# Mutating a minibinder against bacterial cytidine deaminase

The target is a bacterial cytidine deaminase.

Target sequence: MINDRELIKNALEAQKQSYSPYSNFSVGAALLTESNKIFKGCNVENAAFTPTNCAERTAFFKAISEGERKFKAIAIVGGRLGEKKKVAEEFCSPCGVCLQVMIEFCDKETFEIIVAKNVQEYESYKLKDLLPVSFGEKFLK

Starting binder sequence: NNERILRMLEEYEYLMQGGDEDKLRGYELAKEIVKEIKKVKDKETKKQLFLYLNWYSDRRTRPLISPDMFEALR

Predicted complex (target, then binder):
């Protein structure tokens, strides 16, 4: 059985392949399918916003292109690139585009999103916990 | 107050759906929005405002928002 720390290790491995010259922020992701396969992704940036791709989307699109449709969890690691390619260990939220991909394929009540600085320092959220309350329903006042 | 923050978020939402120059303006606005959301006292309101802000994040605003958002989620 693949536990949280194992998934985070895979995300850290993926992070090493990051192509992030525009943001200098390196992200790795490891997506766990219900069939217990792991699909890794890293951010692959482009000068333009449209073709830029986040680590989470890379992992999802690889899994989906191989026929996977059901997912249990994703681990996400990120950090700024420093001198000598040292990567700071920072918590990194999935962006809205990546959250929309997750909503498309995942059950918001059960899909687990693990955000990690390292294998010792991490937090787990359900997909629903990272979604704003209804875009048409305001929590004003 | 929260209405001012929501107007800033609506402008941010518009900018982040635009082209590269709009997104650069959105990044500068996001810095101000983070500062204003941090002043919100109600924990649930602060959380939801950060989640709204994060929904329109991109490669540049993602690391700007994340630390304070996760602090609010705790």
């Amino acid at each position: 059985m693949i536990n949280d720390r194992e998934l985070i290790k895979n995300a850290l491995e993926a992070q090493k392949q990051s192509y992030s010259p525009y943001s200098n922020f390196s992200v790795g992701a490891a997506l766990l399918t219900e069939s217990n396969k792991i699909f890794k992704g890293c951010n692959v940036e482009n000068a333009a916003f449209t073709p830029t791709n986040c680590a989470e989307r890379t992992a999802f699109f690889k899994a989906i292109s191989e026929g996977e449709r059901k997912f249990k969890a994703i681990a996400i690691v990120g950090g700024r690139l420093g001198e000598k390619k040292k990567v700071a260990e920072e918590f990194c939220s999935p962006c809205g585009v990546c959250l929309q991909v997750m909503i498309e394929f995942c059950d918001k009540e059960t899909f687990e999103i693990i955000v990690a600085k390292n294998v010792q320092e991490y937090e787990s959220y359900k997909l629903k916990d990272l979604l704003p309350v209804s875009f048409g329903e305001k929590f004003l006042k | 107050n929260n209405e001012r923050i929501l107007r800033m978020l609506e402008e941010y939402e518009y900018l982040m759906q635009g082209g590269d120059e709009d997104k650069l303006r959105g990044y500068e606005l996001a810095k101000e929005i983070v500062k204003e959301i941090k002043k919100v006292k109600d924990k649930e309101t602060k959380k939801q405002l950060f989640l709204y802000l994060n929904w329109y994040s991109d490669r540049r605003t993602r690391p700007l928002i994340s630390p304070d958002m996760f602090e609010a989620l705790r």

All structures and effects on binding described here come from computation, not from experiment.

## Step 1: Y52W/R59A

Q: Binder Y52, in helix 3, only grazes target P132, while loop residue R59 lies against target S23, E45 and F49. What does Y52W/R59A do?

A: Computed binding goes up, making this the best design so far. W52 rests on target P132 and F139, A59 meets target C54, and binder D20 and L24 reach target F49. The larger ring may cover more hydrophobic surface, though either mutation could be responsible.

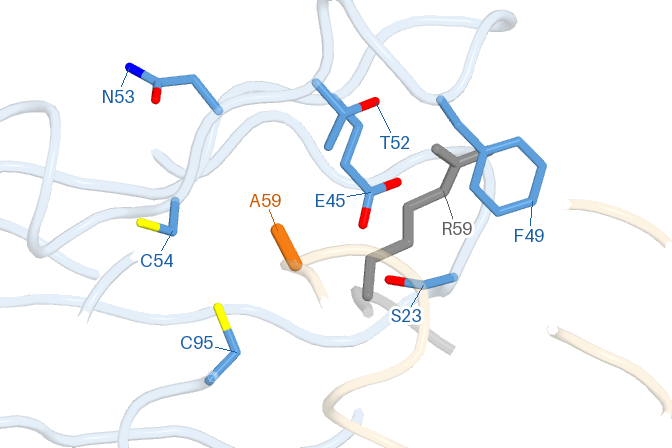
R59A near target S23, E45, F49 and C54, with the old side chain gray, the new one orange and target residues blue. Throughout, dashed lines are the polar contacts of just the one model drawn; a bond that most other predictions lack is treated as absent in the text.

## Step 2: R60N/R74N

Q: In the binder's loops, R60 touches target Y22, E45, F49 and T52 and hydrogen-bonds to the N46 backbone; R74 brushes target F91, E123 and Y125. What if both become asparagine?

A: The pair is predicted to be neutral and is not kept. N60 hydrogen-bonds to the target's F49 backbone and N74 to its Y125, perhaps offsetting the lost contacts.

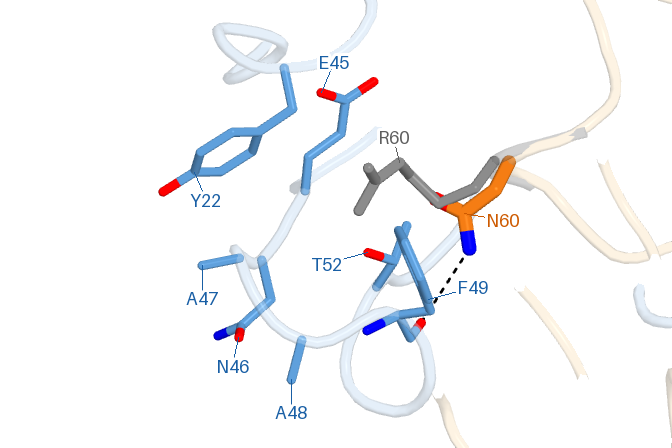
R60N beside target Y22, E45, N46, F49 and T52.

## Step 3: Y27I/R62L

Q: Binder Y27, in helix 2, touches target F49. R62, in helix 4, contacts target V27, C92 and S93 and forms a salt bridge with E56. How does Y27I/R62L fare?

A: Computed binding hardly moves, so nothing is adopted. I27 still meets target F49, and L62 lies along target C92, S93 and C95. The salt bridge seems dispensable.

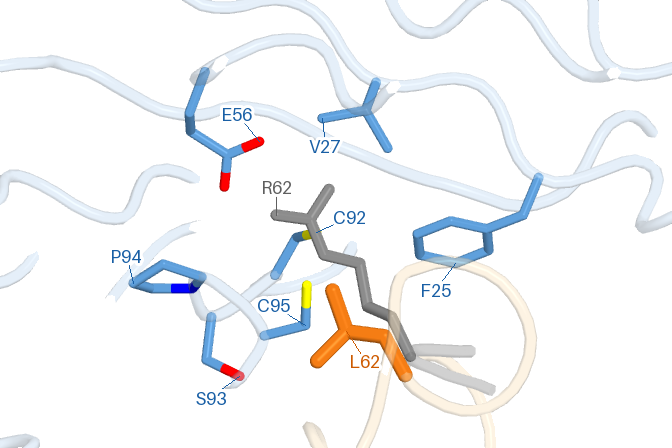
R62L among target V27, E56, C92, S93 and C95.

## Step 4: D20L/S66Y

Q: Binder D20, in helix 2, touches target A48 and hydrogen-bonds to the F49 backbone; S66, in helix 4, bonds to the target's S93 backbone. What follows from D20L/S66Y?

A: The model finds this variant less likely to bind, and it is dropped. L20 retains only target A48, while Y66 reaches target F25, E90, F91 and C92. Both original hydrogen bonds vanish, and the added bulk apparently cannot compensate.

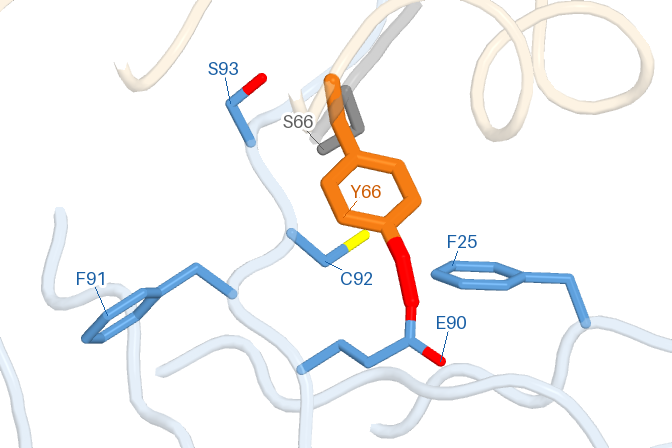
S66Y with target F25, E90, F91, C92 and S93.

## Step 5: R62L/S66R

Q: Binder R62 pairs with target E56, and both it and S66 bond to the target's S93 backbone. What about R62L/S66R?

A: It is predicted to be deleterious and is discarded. L62 touches only target C95, and R66 leaves S93 for target F25 and C92. Since R62L was tolerated in step 3, suspicion falls on S66R.

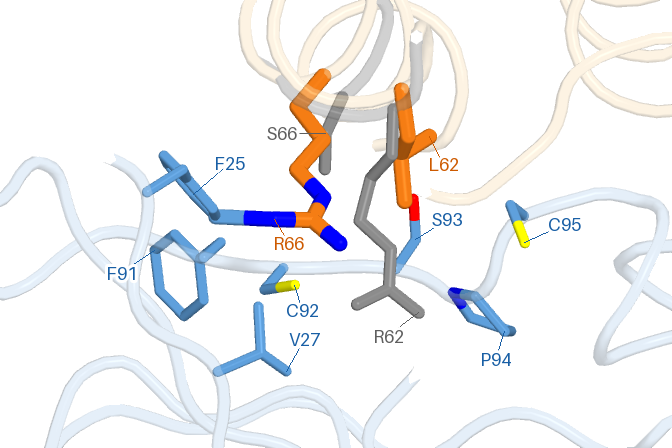
R62L and S66R around target F25, C92, S93 and C95.

## Step 6: W55Q/R62K

Q: Binder W55, in helix 3, nestles among target L99, Q100, I103, L131, P132 and F135, while R62 pairs with target E56. What happens with W55Q/R62K?

A: Computed binding goes down, so the pair is rejected. K62 preserves the salt bridge, but Q55 reaches only target P132. Uncovering that largely hydrophobic patch is the probable cost.

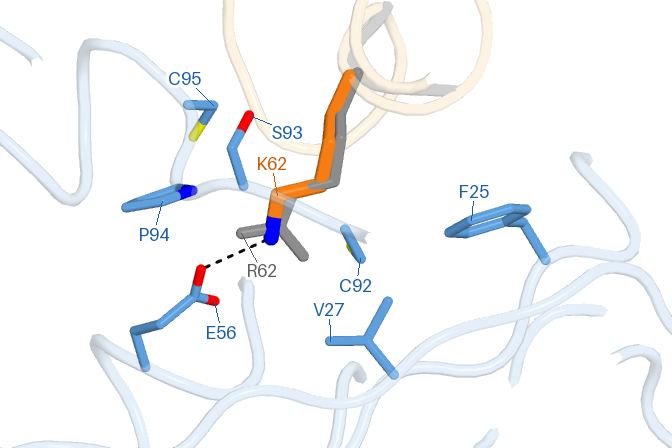
R62K near target E56, C92, P94 and C95.

## Step 7: K23Q/S57D

Q: Binder K23, in helix 2, leans on target F49, and loop residue S57 makes backbone hydrogen bonds with target G96 and V97. How does K23Q/S57D compare?

A: By the model it is less likely to bind, and is set aside. Q23 keeps its contact; D57 touches target C95 and holds G96 but loses V97. A carboxylate may fit poorly so near the target's backbone.

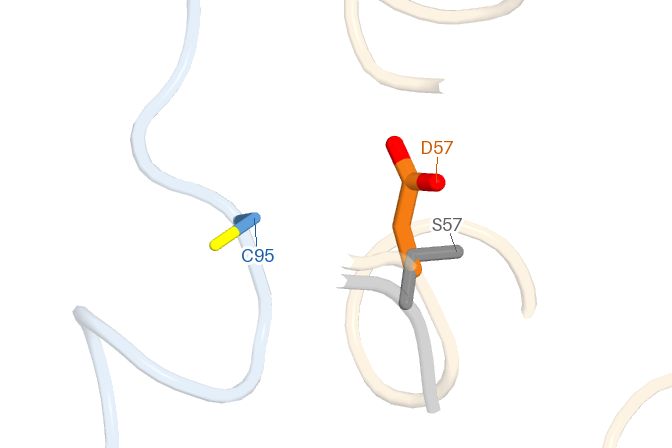
S57D next to target C95.

## Step 8: K23Q/R62K

Q: Binder K23 touches target F49, and R62 engages target E56, C92 and S93. What if K23Q and R62K come together?

A: Computed binding holds steady, and the best design so far stands. Both new residues preserve those contacts, which points to W55Q and S57D as the liabilities in steps 6 and 7. Binder S57 loses its bond to target V97 here too, so that loss alone cannot explain step 7.

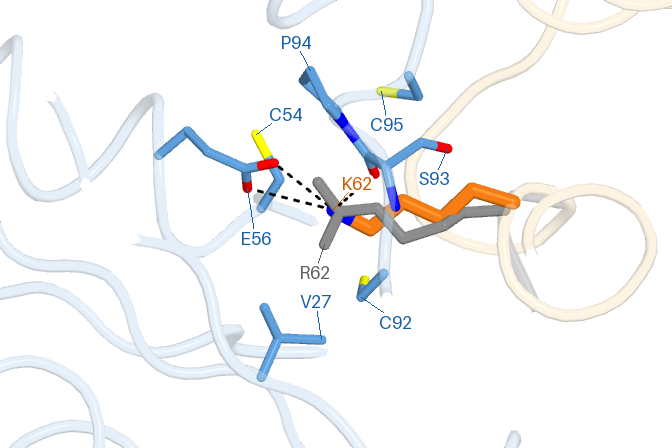
R62K with target E56, C92, S93 and C95.

## Step 9: L49F/F70L

Q: Binder L49, in helix 3, has no lasting target contact; F70, in helix 4, touches target F91, V115, E123 and Y125. What does L49F/F70L bring?

A: Computed binding goes up sharply, and this becomes the best design so far. Binder F49 meets target F135, L70 fits against target F91, S93 and Y125, and W52 gains a hydrogen bond to the target's V133 backbone. Added aromatic contact and an easier fit for helix 4 are both plausible causes; this step cannot separate them.

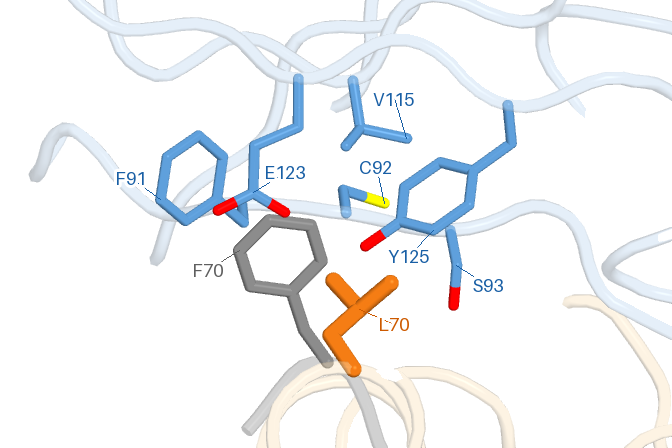
F70L among target F91, S93, V115, E123 and Y125.

## Step 10: K23P/F49Y

Q: Binder K23 rests on target F49, and the binder's own F49 on target F135. What is the effect of K23P/F49Y?

A: The prediction is deleterious, and neither mutation stays. Both positions lose touch with the target, as do binder D20 and L6. Proline may distort helix 2, and tyrosine's hydroxyl may suit a nonpolar spot poorly.

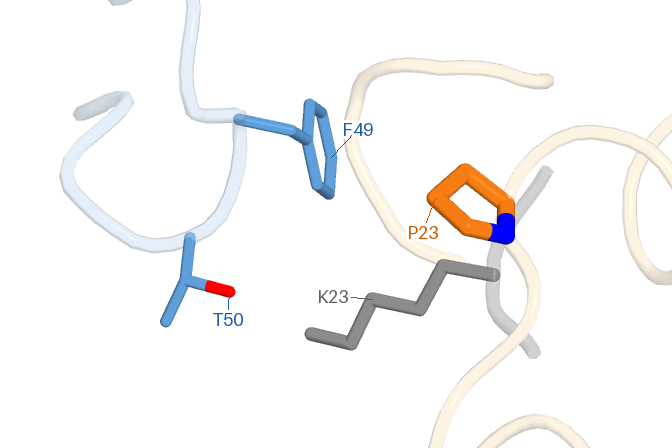
K23P beside target F49 and T50.

## Step 11: K23E/W52Y

Q: Binder K23 contacts target F49, while W52 covers target P132, V133 and F135 and bonds to the V133 backbone. Where does K23E/W52Y lead?

A: Down goes computed binding, and the variant is abandoned. E23 keeps its contact, but Y52 touches only target F139. This fits step 1 in suggesting a preference for tryptophan, although the charge reversal at 23 may contribute.

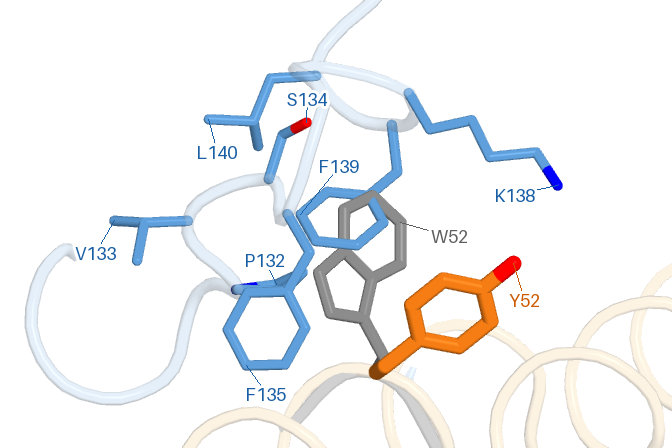
W52Y near target P132, V133, F135 and F139.

## Step 12: R60D/S66R

Q: Binder R60 contacts target E45, N46, F49 and T52, and S66 hydrogen-bonds with target S93. What about R60D/S66R?

A: It is predicted to be strongly deleterious and is not retained. D60 gives up those contacts and sits near the negative target E45, while R66 again trades S93 for F25 and C92. Charge repulsion probably compounds the trouble at 66.

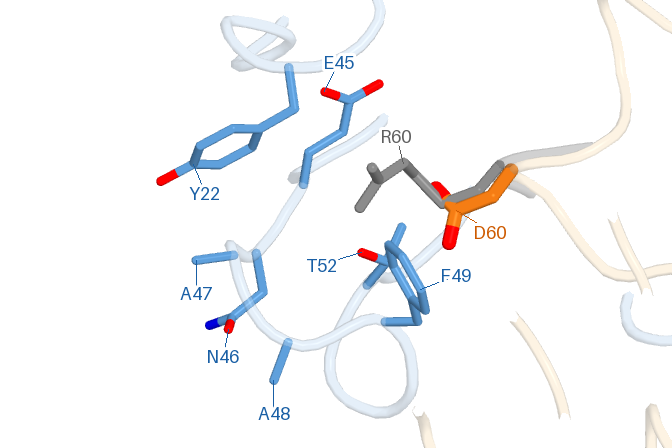
R60D facing target E45, N46, F49 and T52.

## Step 13: W55L/P63Y

Q: Binder W55 spans target L99, Q100, I103, L131 and P132; P63, in helix 4, touches target F25. How does W55L/P63Y do?

A: The model rates it less likely to bind, so it is left behind. Y63 still meets target F25, but L55 reaches only target P132, as glutamine did. Position 55 seems to need size as well as hydrophobicity, though replacing the proline could also matter.

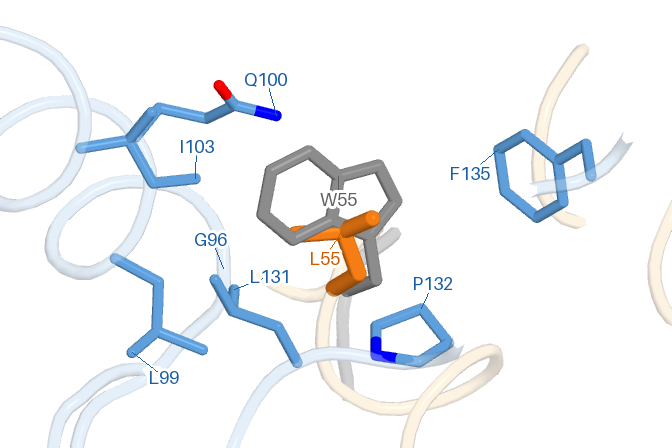
W55L among target L99, Q100, I103, L131 and P132.

## Step 14: E10V/N54V

Q: Binder E10, in helix 1, makes no persistent target contact; N54, in helix 3, hydrogen-bonds to the target backbone at P94 and G96. What if both become valine?

A: Computed binding falls, and the mutations are dropped. V10 remains uninvolved; V54 touches target C95 and keeps G96 but loses P94. Valine's side chain cannot hydrogen-bond, which may explain the decline.

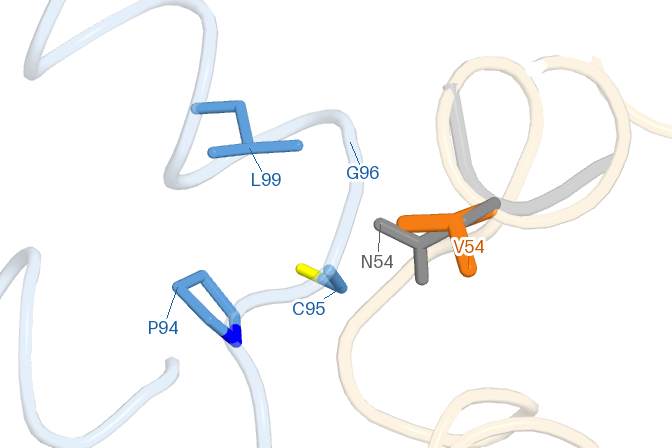
N54V beside target P94, C95 and G96.

## Step 15: L6S/D20E

Q: Binder L6, in helix 1, touches target F139 and L140, and D20 engages target A48 and F49. What comes of L6S/D20E?

A: The predicted effect is neutral, so the best design so far is unchanged. S6 loses contact, while E20 adds hydrogen bonds to target T50. Gain and loss may cancel.

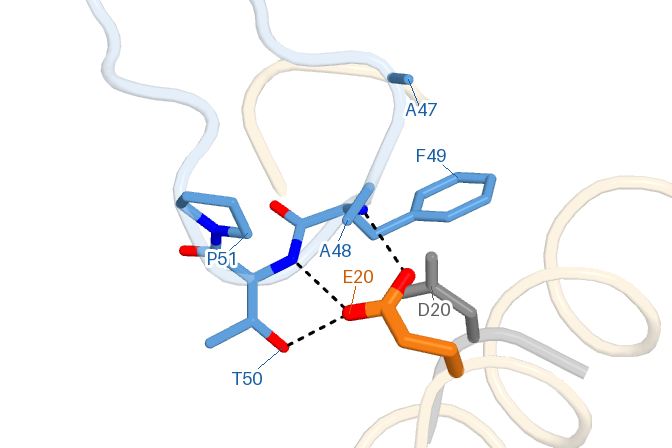
D20E with target A48, F49 and T50.

## Step 16: R60I/L73V

Q: Binder R60 contacts target E45, N46, F49 and T52, and L73, in helix 4, touches target Y125. What does R60I/L73V change?

A: Very little in computed binding, and it is not carried forward. I60 retains only target F49, and V73 still meets target Y125. As in step 2, arginine looks replaceable at 60.

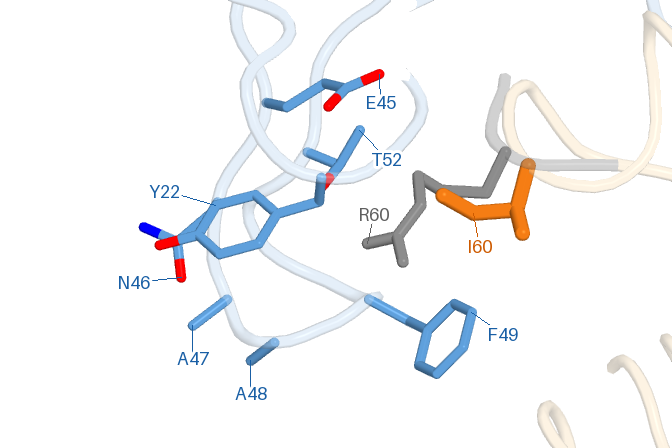
R60I near target E45, N46, F49 and T52.

## Step 17: S57V/R60F

Q: Binder S57 bonds with the target backbone at G96 and V97, and R60 with that of N46 while touching E45, F49 and T52. How does S57V/R60F turn out?

A: By the model, it is far less likely to bind, and it is rejected. V57 holds only target G96; F60 keeps target E45, F49 and T52 but loses N46. Similar losses were tolerated earlier, so contacts do not explain the drop. Branched valine or the rigid ring may strain the binder's loop.

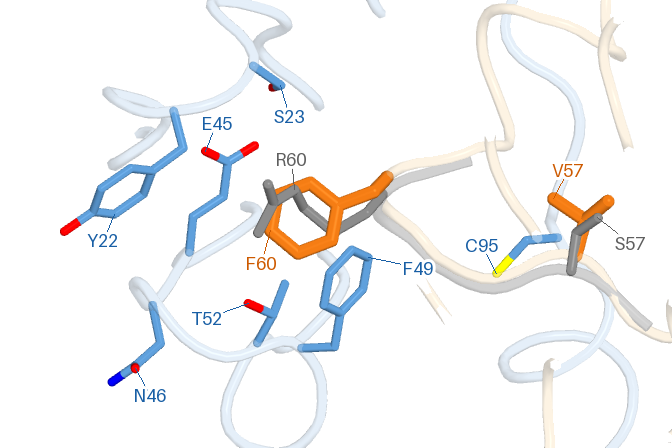
S57V and R60F near target E45, N46, F49, T52 and C95.

## What the target wants

The best design overall comes from step 9. It carries L49F/Y52W/R59A/F70L and is predicted to bind far better than the start, with a confidently modelled interface.

Final binder sequence: NNERILRMLEEYEYLMQGGDEDKLRGYELAKEIVKEIKKVKDKETKKQFFLWLNWYSDARTRPLISPDMLEALR

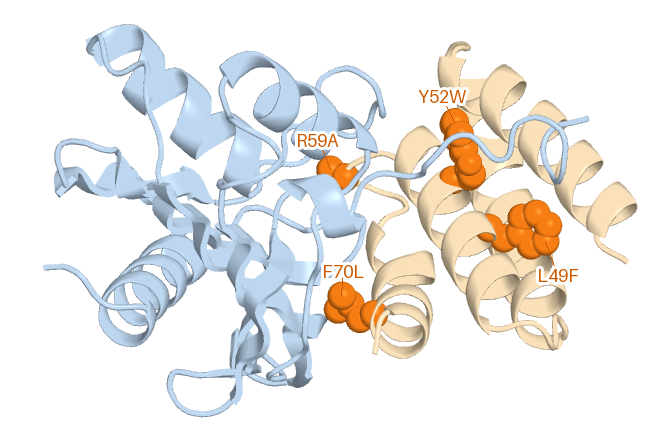
The final complex, with the target pale blue, the binder pale orange and side chains that differ from the start as orange spheres.

The predictions favor large aromatic residues on binder helix 3: W55 against target L99, Q100, I103 and P132, with W52 and F49 covering the P132 to F135 stretch. They also favor small polar residues along target S93 to V97, namely binder N54, S57 and S66. Binder A59 and L70 belong to the favored combination, though neither was tested alone.

Binder position 62 appears to accept arginine, lysine or leucine, and position 60 arginine, asparagine or isoleucine. Because every step pairs mutations, the cautions are inferences: the predictions disfavor shrinking either tryptophan, enlarging S57 or S66, valine at 54, proline at 23, and a negative charge at 60 beside target E45.